Single substitutions in a nanobody designed against an archaeal citrate lyase acyl carrier protein

The target was the acyl carrier protein (ACP) of an archaeal citrate lyase, or possibly one domain of it. The site was a largely helical surface bordered by loops. All structures and effects on binding were computed, and none was tested experimentally.

Target sequence: MTERRLKREGVAGTYEREDCIVKLSPAEPGSGIKIEIEGKSRDVFRDEVFRLLEETLKGMGIEDAKVWSKGASPLNFTIIARTKAAAIKGGAFE

Starting nanobody: QVQLQESGGGLVQPGGSLRLSCAASGSPVSRMLLGWYRQDPGKGRELVALIFGGDPPDYAGSVKGRFTISRDNAKNTVYLEMSSLKPEDTAVYYCNAIKRTRSGGVRDFWGQGTQVTVSS

This is the structural model for those sequences.
């Protein structure tokens, strides 16, 4: 069973309407997923954004990550898309 | 009700090429988040390639430069063109689509998978 780990910072997305920025950074094994949410998403649908970020990472096999996200009313599938793209750019599948 | 059907898998020699197809119905591929995943026995599915909106595709580092994801909106089909295949590319390959629902949520759809075996 191969653990998937971020090897470097990966960033995807924009702070445009219905989009979000997702930035993933490596974290210590066992630290879990630590999420900081900024922008309108900090206050509006925060729990849903948090859940999607965490579930998408775990679904990809990533159990330890630092996550920063800034969104302006992002669509749910856009959050998923940006998280997956950021994980790829962060080297999780090398 | 999105349905996805993969085809194009098979047995190839190392260094060979294959083109996988994923025929979609129930929603235009232009309106979905699309990806190819692969799975070894006893392991979780590994993201291989991702295509979303007008963005350039993203590729797992293990396949970058060798695999190409694309879509044909007229045929409502997603492709994975694989070249320079290696034994470690042996896996079941799955097409994945994520669609928005009317309520603002998402629906996740998977194909049945197609076996790719790279062996001499």
């Amino acid at each position: 069973m191969t653990e998937r780990r971020l090897k470097r910072e990966g960033v995807a997305g924009t702070y445009e309407r219905e989009d979000c920025i997702v930035k993933l950074s490596p974290a210590e094994p066992g630290s879990g997923i630590k999420i900081e949410i900024e922008g309108k998403s900090r206050d509006v649908f925060r729990d849903e954004v948090f859940r999607l970020l965490e579930e998408t990472l775990k679904g990809m096999g990533i159990e330890d990550a630092k996550v920063w996200s800034k969104g302006a009313s992002p669509l749910n599938f856009t959050i998923i898309a940006r998280t997956k793209a950021a994980a790829i750019k962060g080297g999780a599948f090398e | 009700q999105v349905q996805l059907q993969e085809s194009g898998g098979g047995l190839v020699q190392p260094g060979g090429s294959l083109r996988l197809s994923c025929a979609a119905s129930g929603s235009p591929v232009s309106r979905m988040l699309l990806g190819w995943y692969r799975q070894d026995p006893g392991k979780g599915r590994e993201l291989v390639a991702l295509i979303f909106g007008g963005d350039p595709p993203d590729y797992a580092g293990s396949v970058k430069g060798r695999f190409t994801i694309s879509r044909d909106n007229a045929k409502n089909t997603v492709y994975l063109e694989m070249s320079s295949l290696k034994p470690e590319d042996t896996a079941v390959y799955y097409c994945n689509a994520i669609k928005r629902t009317r309520s603002g949520g998402v629906r996740d759809f998977w194909g049945q998978g197609t076996q790719v075996t790279v062996s001499s």

Residues were numbered sequentially along each chain, without an antibody numbering scheme. In the starting model, binder Leu33 (CDR1), Leu50 and Phe52 (CDR2), and Arg100 and Val106 (CDR3) covered target residues between Leu75 and Ile88. Binder Asp55 and Asp58 formed salt bridges with target Arg82 and Lys89, respectively, while the framework reached target Arg4, Lys84, Ile88 and Phe93. Each step was compared with the baseline, meaning the best design up to that point, and a change was kept only if it improved on that design.

The D58E variant was predicted to bind about as well as the baseline. At this CDR2 position, glutamate preserved the salt bridge to target Lys89 and the contact with Ile88, and also reached Ala85. Small gains and a loss in neighboring packing brought no net benefit.

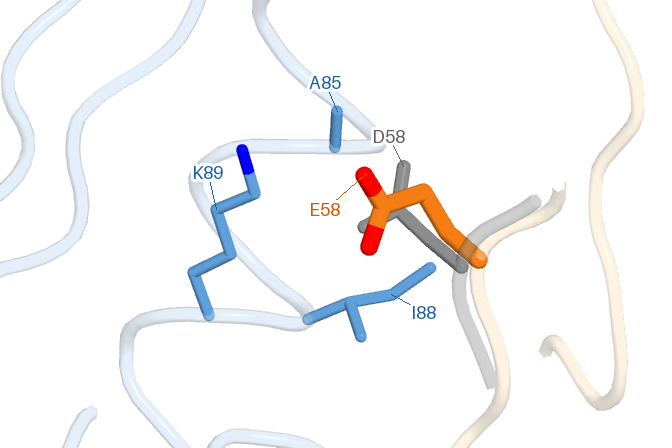
D58E, with the old side chain in gray, the new one in orange, and target Ala85, Ile88 and Lys89 in blue. Dashes in these pictures mark polar contacts in a single prediction; the description keeps to bonds found in a majority of the models.

I98S, when placed in the baseline, shifted predicted binding very unfavorably. Binder Ile98 in CDR3 had only grazed target Phe77, Ile80 and Lys84, and serine kept just a marginal contact with Lys84. A backbone hydrogen bond from binder Gly61 to target Phe93 disappeared and one from binder Gly44 to target Thr2 appeared, suggesting that isoleucine helped seat the nanobody.

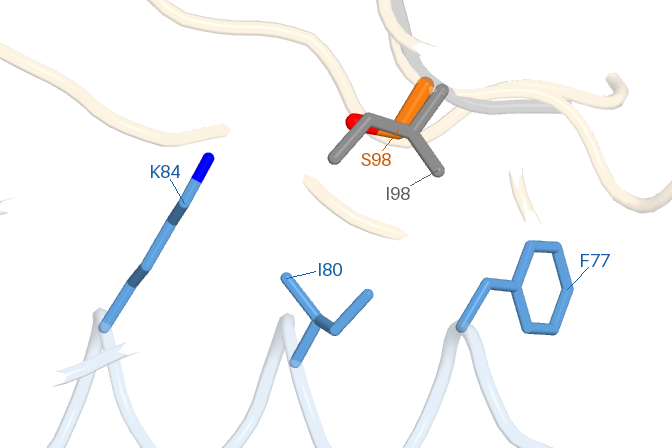
I98S beside target Phe77, Ile80 and Lys84.

When L33Y was modeled, the complex was greatly destabilized. Binder Leu33 had rested against target Ile80 and Ala81, whereas the tyrosine variant could not be placed reliably. A larger ring with a polar hydroxyl may have been too much for this nonpolar patch to accommodate.

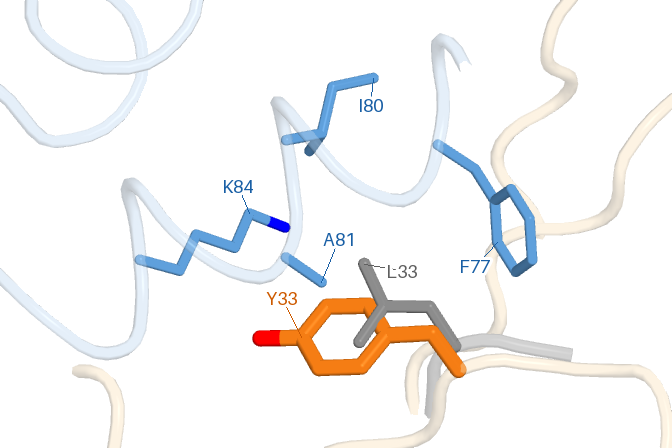
L33Y with target Phe77, Ile80, Ala81 and Lys84.

D58Q weakened predicted binding. Glutamine lay against target Ala85 and Ile88 but could not replace the aspartate's salt bridge to Lys89, and binder Leu50 lost contact with target Ala85. Because the similarly sized glutamate had been tolerated, the missing charge was the likely cause.

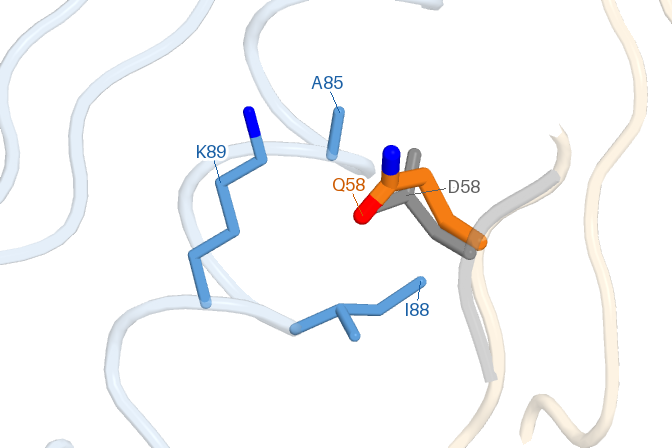
D58Q near target Ala85, Ile88 and Lys89.

Variant I98L behaved in the model as a compromised binder. Leucine packed against target Phe77 and Ile80 more fully than isoleucine had, but binder Leu33 lost its contact with target Ile80, and binder Gly61 its hydrogen bond to target Phe93. Moving the side-chain branch apparently gained local contact at the expense of the surrounding fit.

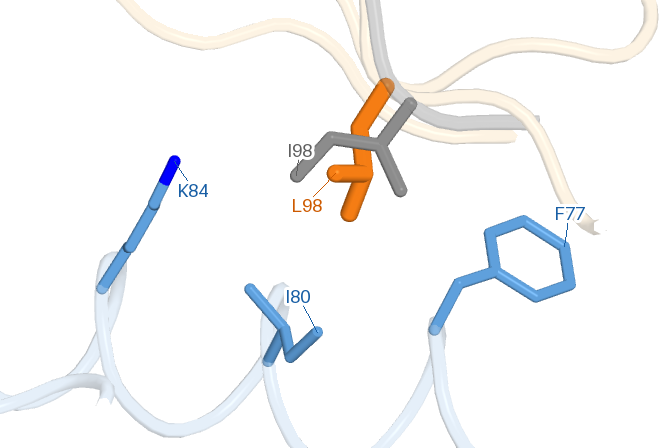
I98L with target Phe77, Ile80 and Lys84.

The I98Y variant was predicted to be a much weaker binder than the baseline. Tyrosine turned glancing contacts with target Ile80 and Lys84 into closer packing, while binder Arg100 lost contact with target Leu75. The added bulk may have displaced the adjoining part of CDR3.

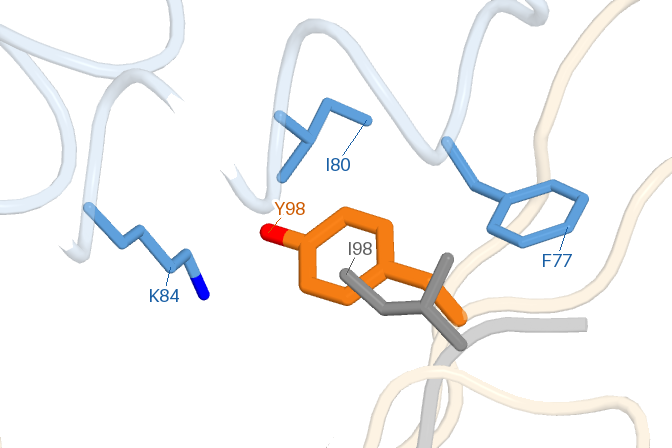
I98Y alongside target Phe77, Ile80 and Lys84.

I98F, introduced into the baseline, caused a large unfavorable shift in computed binding. No dependable binding geometry emerged to compare with the light contacts of isoleucine. Since phenylalanine lacks tyrosine's hydroxyl, the aromatic ring itself was probably a poor fit here.

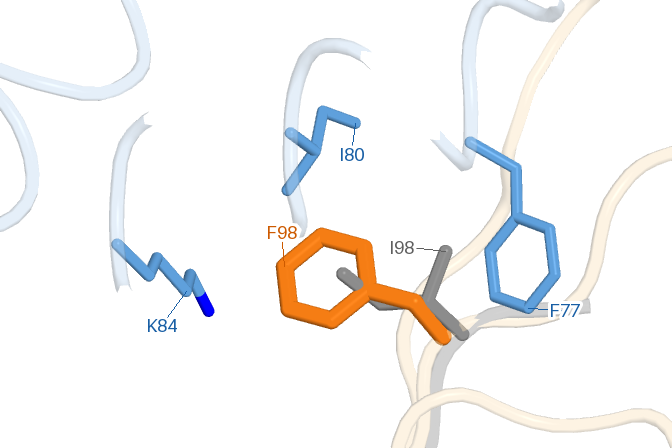
I98F with target Phe77, Ile80 and Lys84.

When R100Y was modeled, the complex was strongly destabilized. Binder Arg100 had lain against target Leu75 and Phe77, where a loop meets the helix, and tyrosine retained only Phe77. The rigid ring may have followed this surface less well than the flexible arginine.

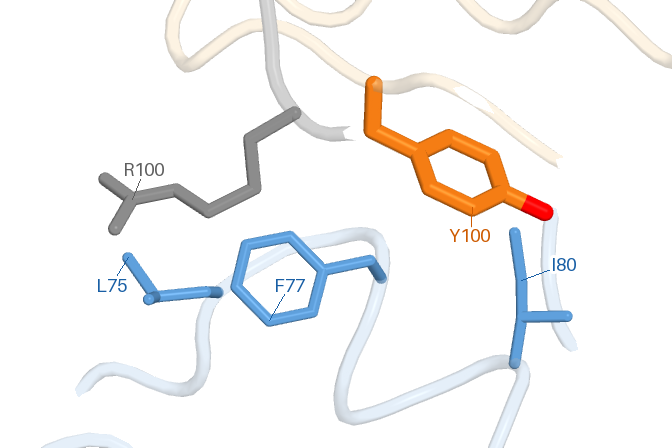
R100Y near target Leu75, Phe77 and Ile80.

N96G sharply weakened predicted binding. Binder Asn96, at the base of CDR3, had made only slight contact with target Lys84, yet the glycine variant had no reliable placement on the target. That contact did not explain so large a loss, and asparagine may instead have supported the loop's shape.

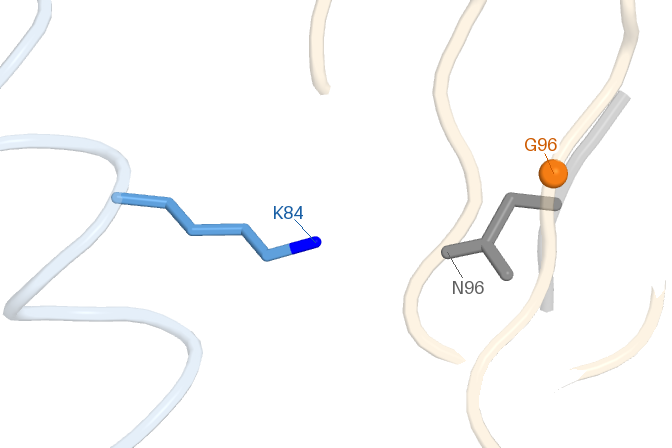
N96G with target Lys84.

Variant R100N behaved in the model as an improved binder and became the baseline. Asparagine gave up the arginine's contact with target Leu75 but still packed against Phe77 and added a hydrogen bond to its backbone. Binder Ile98 also gained packing with target Ile80, while binder Leu50 lost it with target Ala85. Backbone groups at the start of a helix often lack partners, which plausibly favored a short polar side chain here.

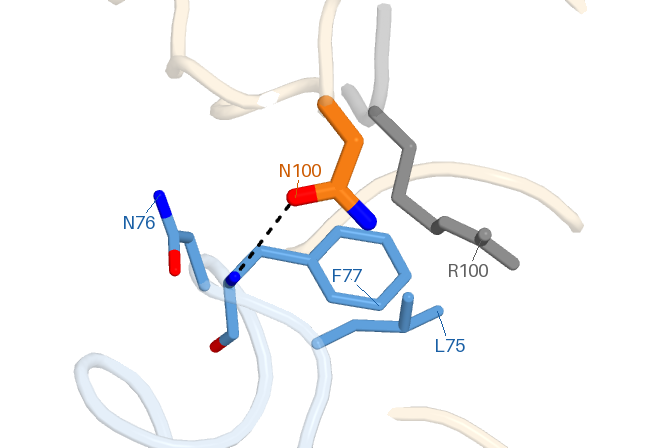
R100N beside target Leu75, Asn76 and Phe77.

The N100G variant was predicted to be a far weaker binder than this new baseline. Glycine made no persistent contact, forfeiting both the hydrogen bond and the packing at target Phe77. Binder Ala60 and Ser62 also lost interactions with target Phe93, suggesting that the effect spread across the interface.

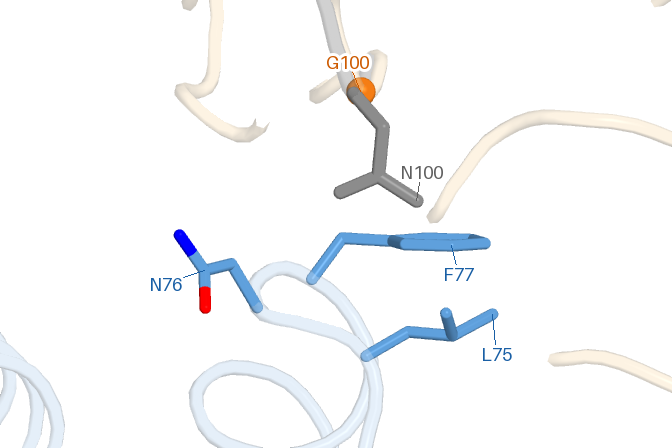
N100G with target Leu75, Asn76 and Phe77.

D58E, when placed in the baseline carrying Asn100, left predicted binding about where it was. Glutamate lost the aspartate's packing with target Ile88 but kept Ala85 and the salt bridge to Lys89. Charge again seemed to matter more than length, and Asp58 was retained.

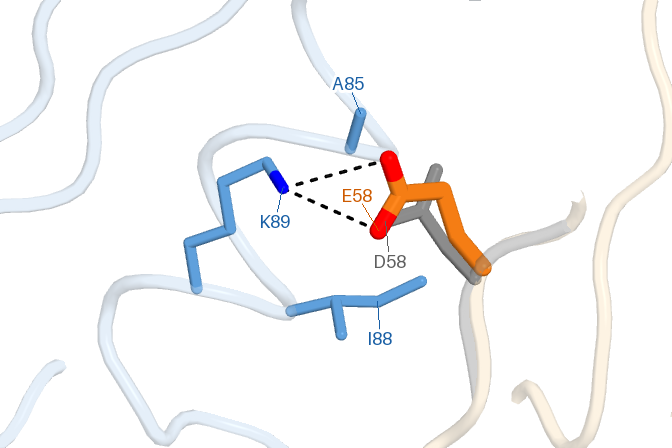
D58E beside target Ala85, Ile88 and Lys89.

When G104S was modeled, the stability of the complex was essentially unaffected. Binder Gly104 in CDR3 had made a backbone hydrogen bond to target Asn76, whereas serine had no lasting contact with the target. That bond therefore appeared to contribute little.

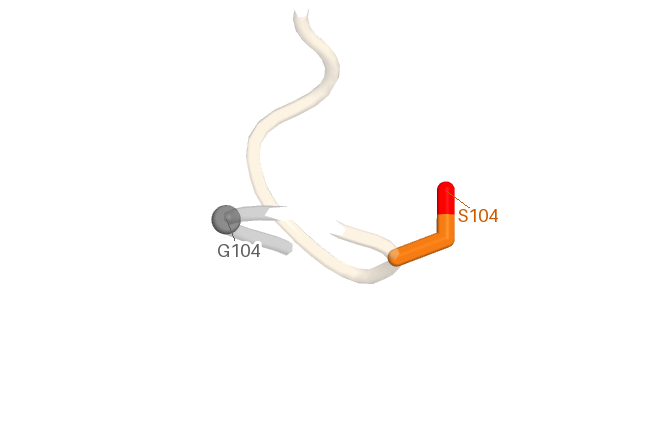
G104S, with the old binder superimposed on the new pose and no target residue near enough to be drawn.

D55E weakened computed binding. The salt bridge between binder Asp55 in CDR2 and target Arg82 gave way to a marginal contact. The charge was unchanged, so the extra methylene probably carried the carboxylate out of position, in contrast to the tolerance seen at binder position 58.

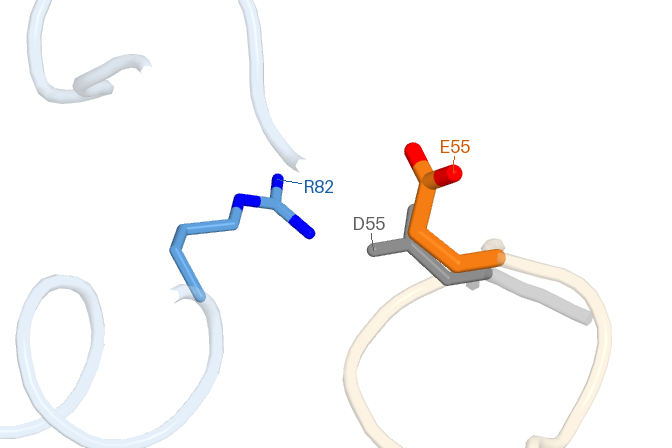
D55E with target Arg82.

Variant G53L behaved in the model as a stronger binder and was carried forward together with R100N. Binder Gly53 in CDR2 had made no consistent contact, whereas leucine packed against target Phe77. Covering more of this aromatic side chain with a nonpolar one was the likely source of the gain.

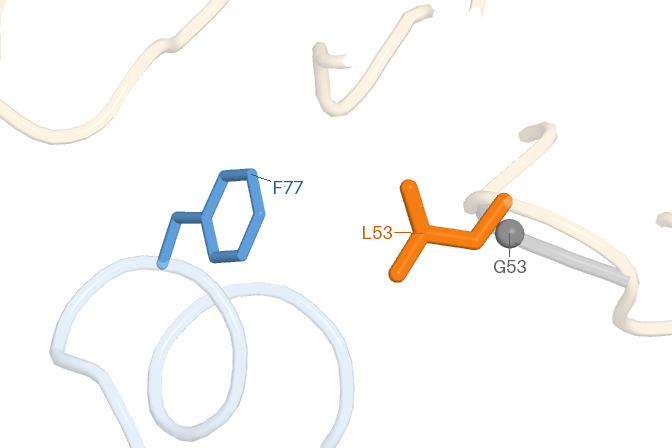
G53L with target Phe77.

The L50I variant was predicted to differ little from the updated baseline in binding. At this CDR2 position, isoleucine kept the leucine's packing with target Lys84 and Ile88 and added Ala85. Either aliphatic shape seemed to suit this part of the helix, and Leu50 stayed.

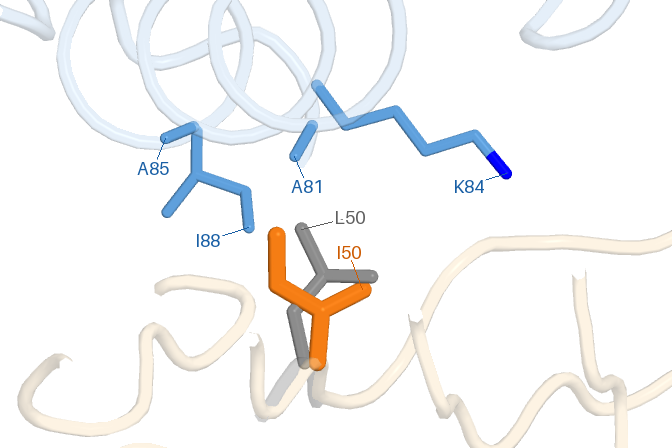
L50I alongside target Ala81, Lys84, Ala85 and Ile88.

N100D, when placed in the baseline, left predicted binding roughly unchanged and was not adopted. Aspartate kept the packing and backbone hydrogen bond at target Phe77 and added a bond to the backbone of Asn76, while binder Leu50 regained contact with target Ala85. The cost of removing water from a charged group may have offset these additions.

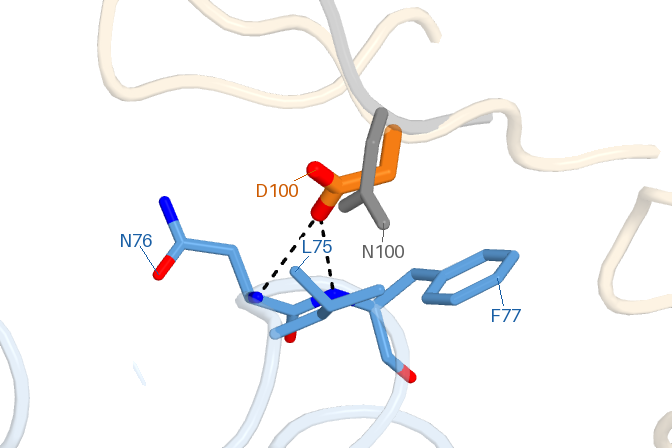
N100D near target Leu75, Asn76 and Phe77.

The best design overall was G53L+R100N, which had a confidently modeled interface and was predicted to bind far better than the starting nanobody.

Final sequence: QVQLQESGGGLVQPGGSLRLSCAASGSPVSRMLLGWYRQDPGKGRELVALIFLGDPPDYAGSVKGRFTISRDNAKNTVYLEMSSLKPEDTAVYYCNAIKNTRSGGVRDFWGQGTQVTVSS

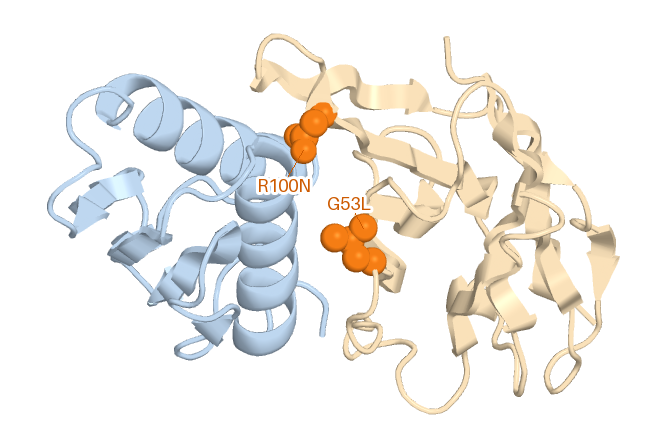
The whole final complex, with the target in pale blue, the binder in pale orange, and the side chains changed by G53L+R100N as orange spheres.

Taken together, the predictions favored nonpolar coverage of the target helix from Phe77 to Ile88, supplied chiefly by binder Leu33, Leu47, Leu50, Phe52, Leu53, Ile98 and Val106, with framework contacts to target Arg4, Lys84 and Phe93. Binder position 53 benefited from leucine, and position 50 accepted leucine or isoleucine. Position 100 was best served by asparagine or aspartate, short side chains able to hydrogen bond to the backbone of target Phe77. Target Arg82 favored aspartate over glutamate at binder position 55, whereas target Lys89 accepted either acid at binder position 58. In the binder, the models argued against tyrosine at 33 or 100, glycine at 96 or 100, loss of the charge at 58, and replacement of Ile98 with a small polar, differently branched or aromatic side chain, even when the replacement made closer contact.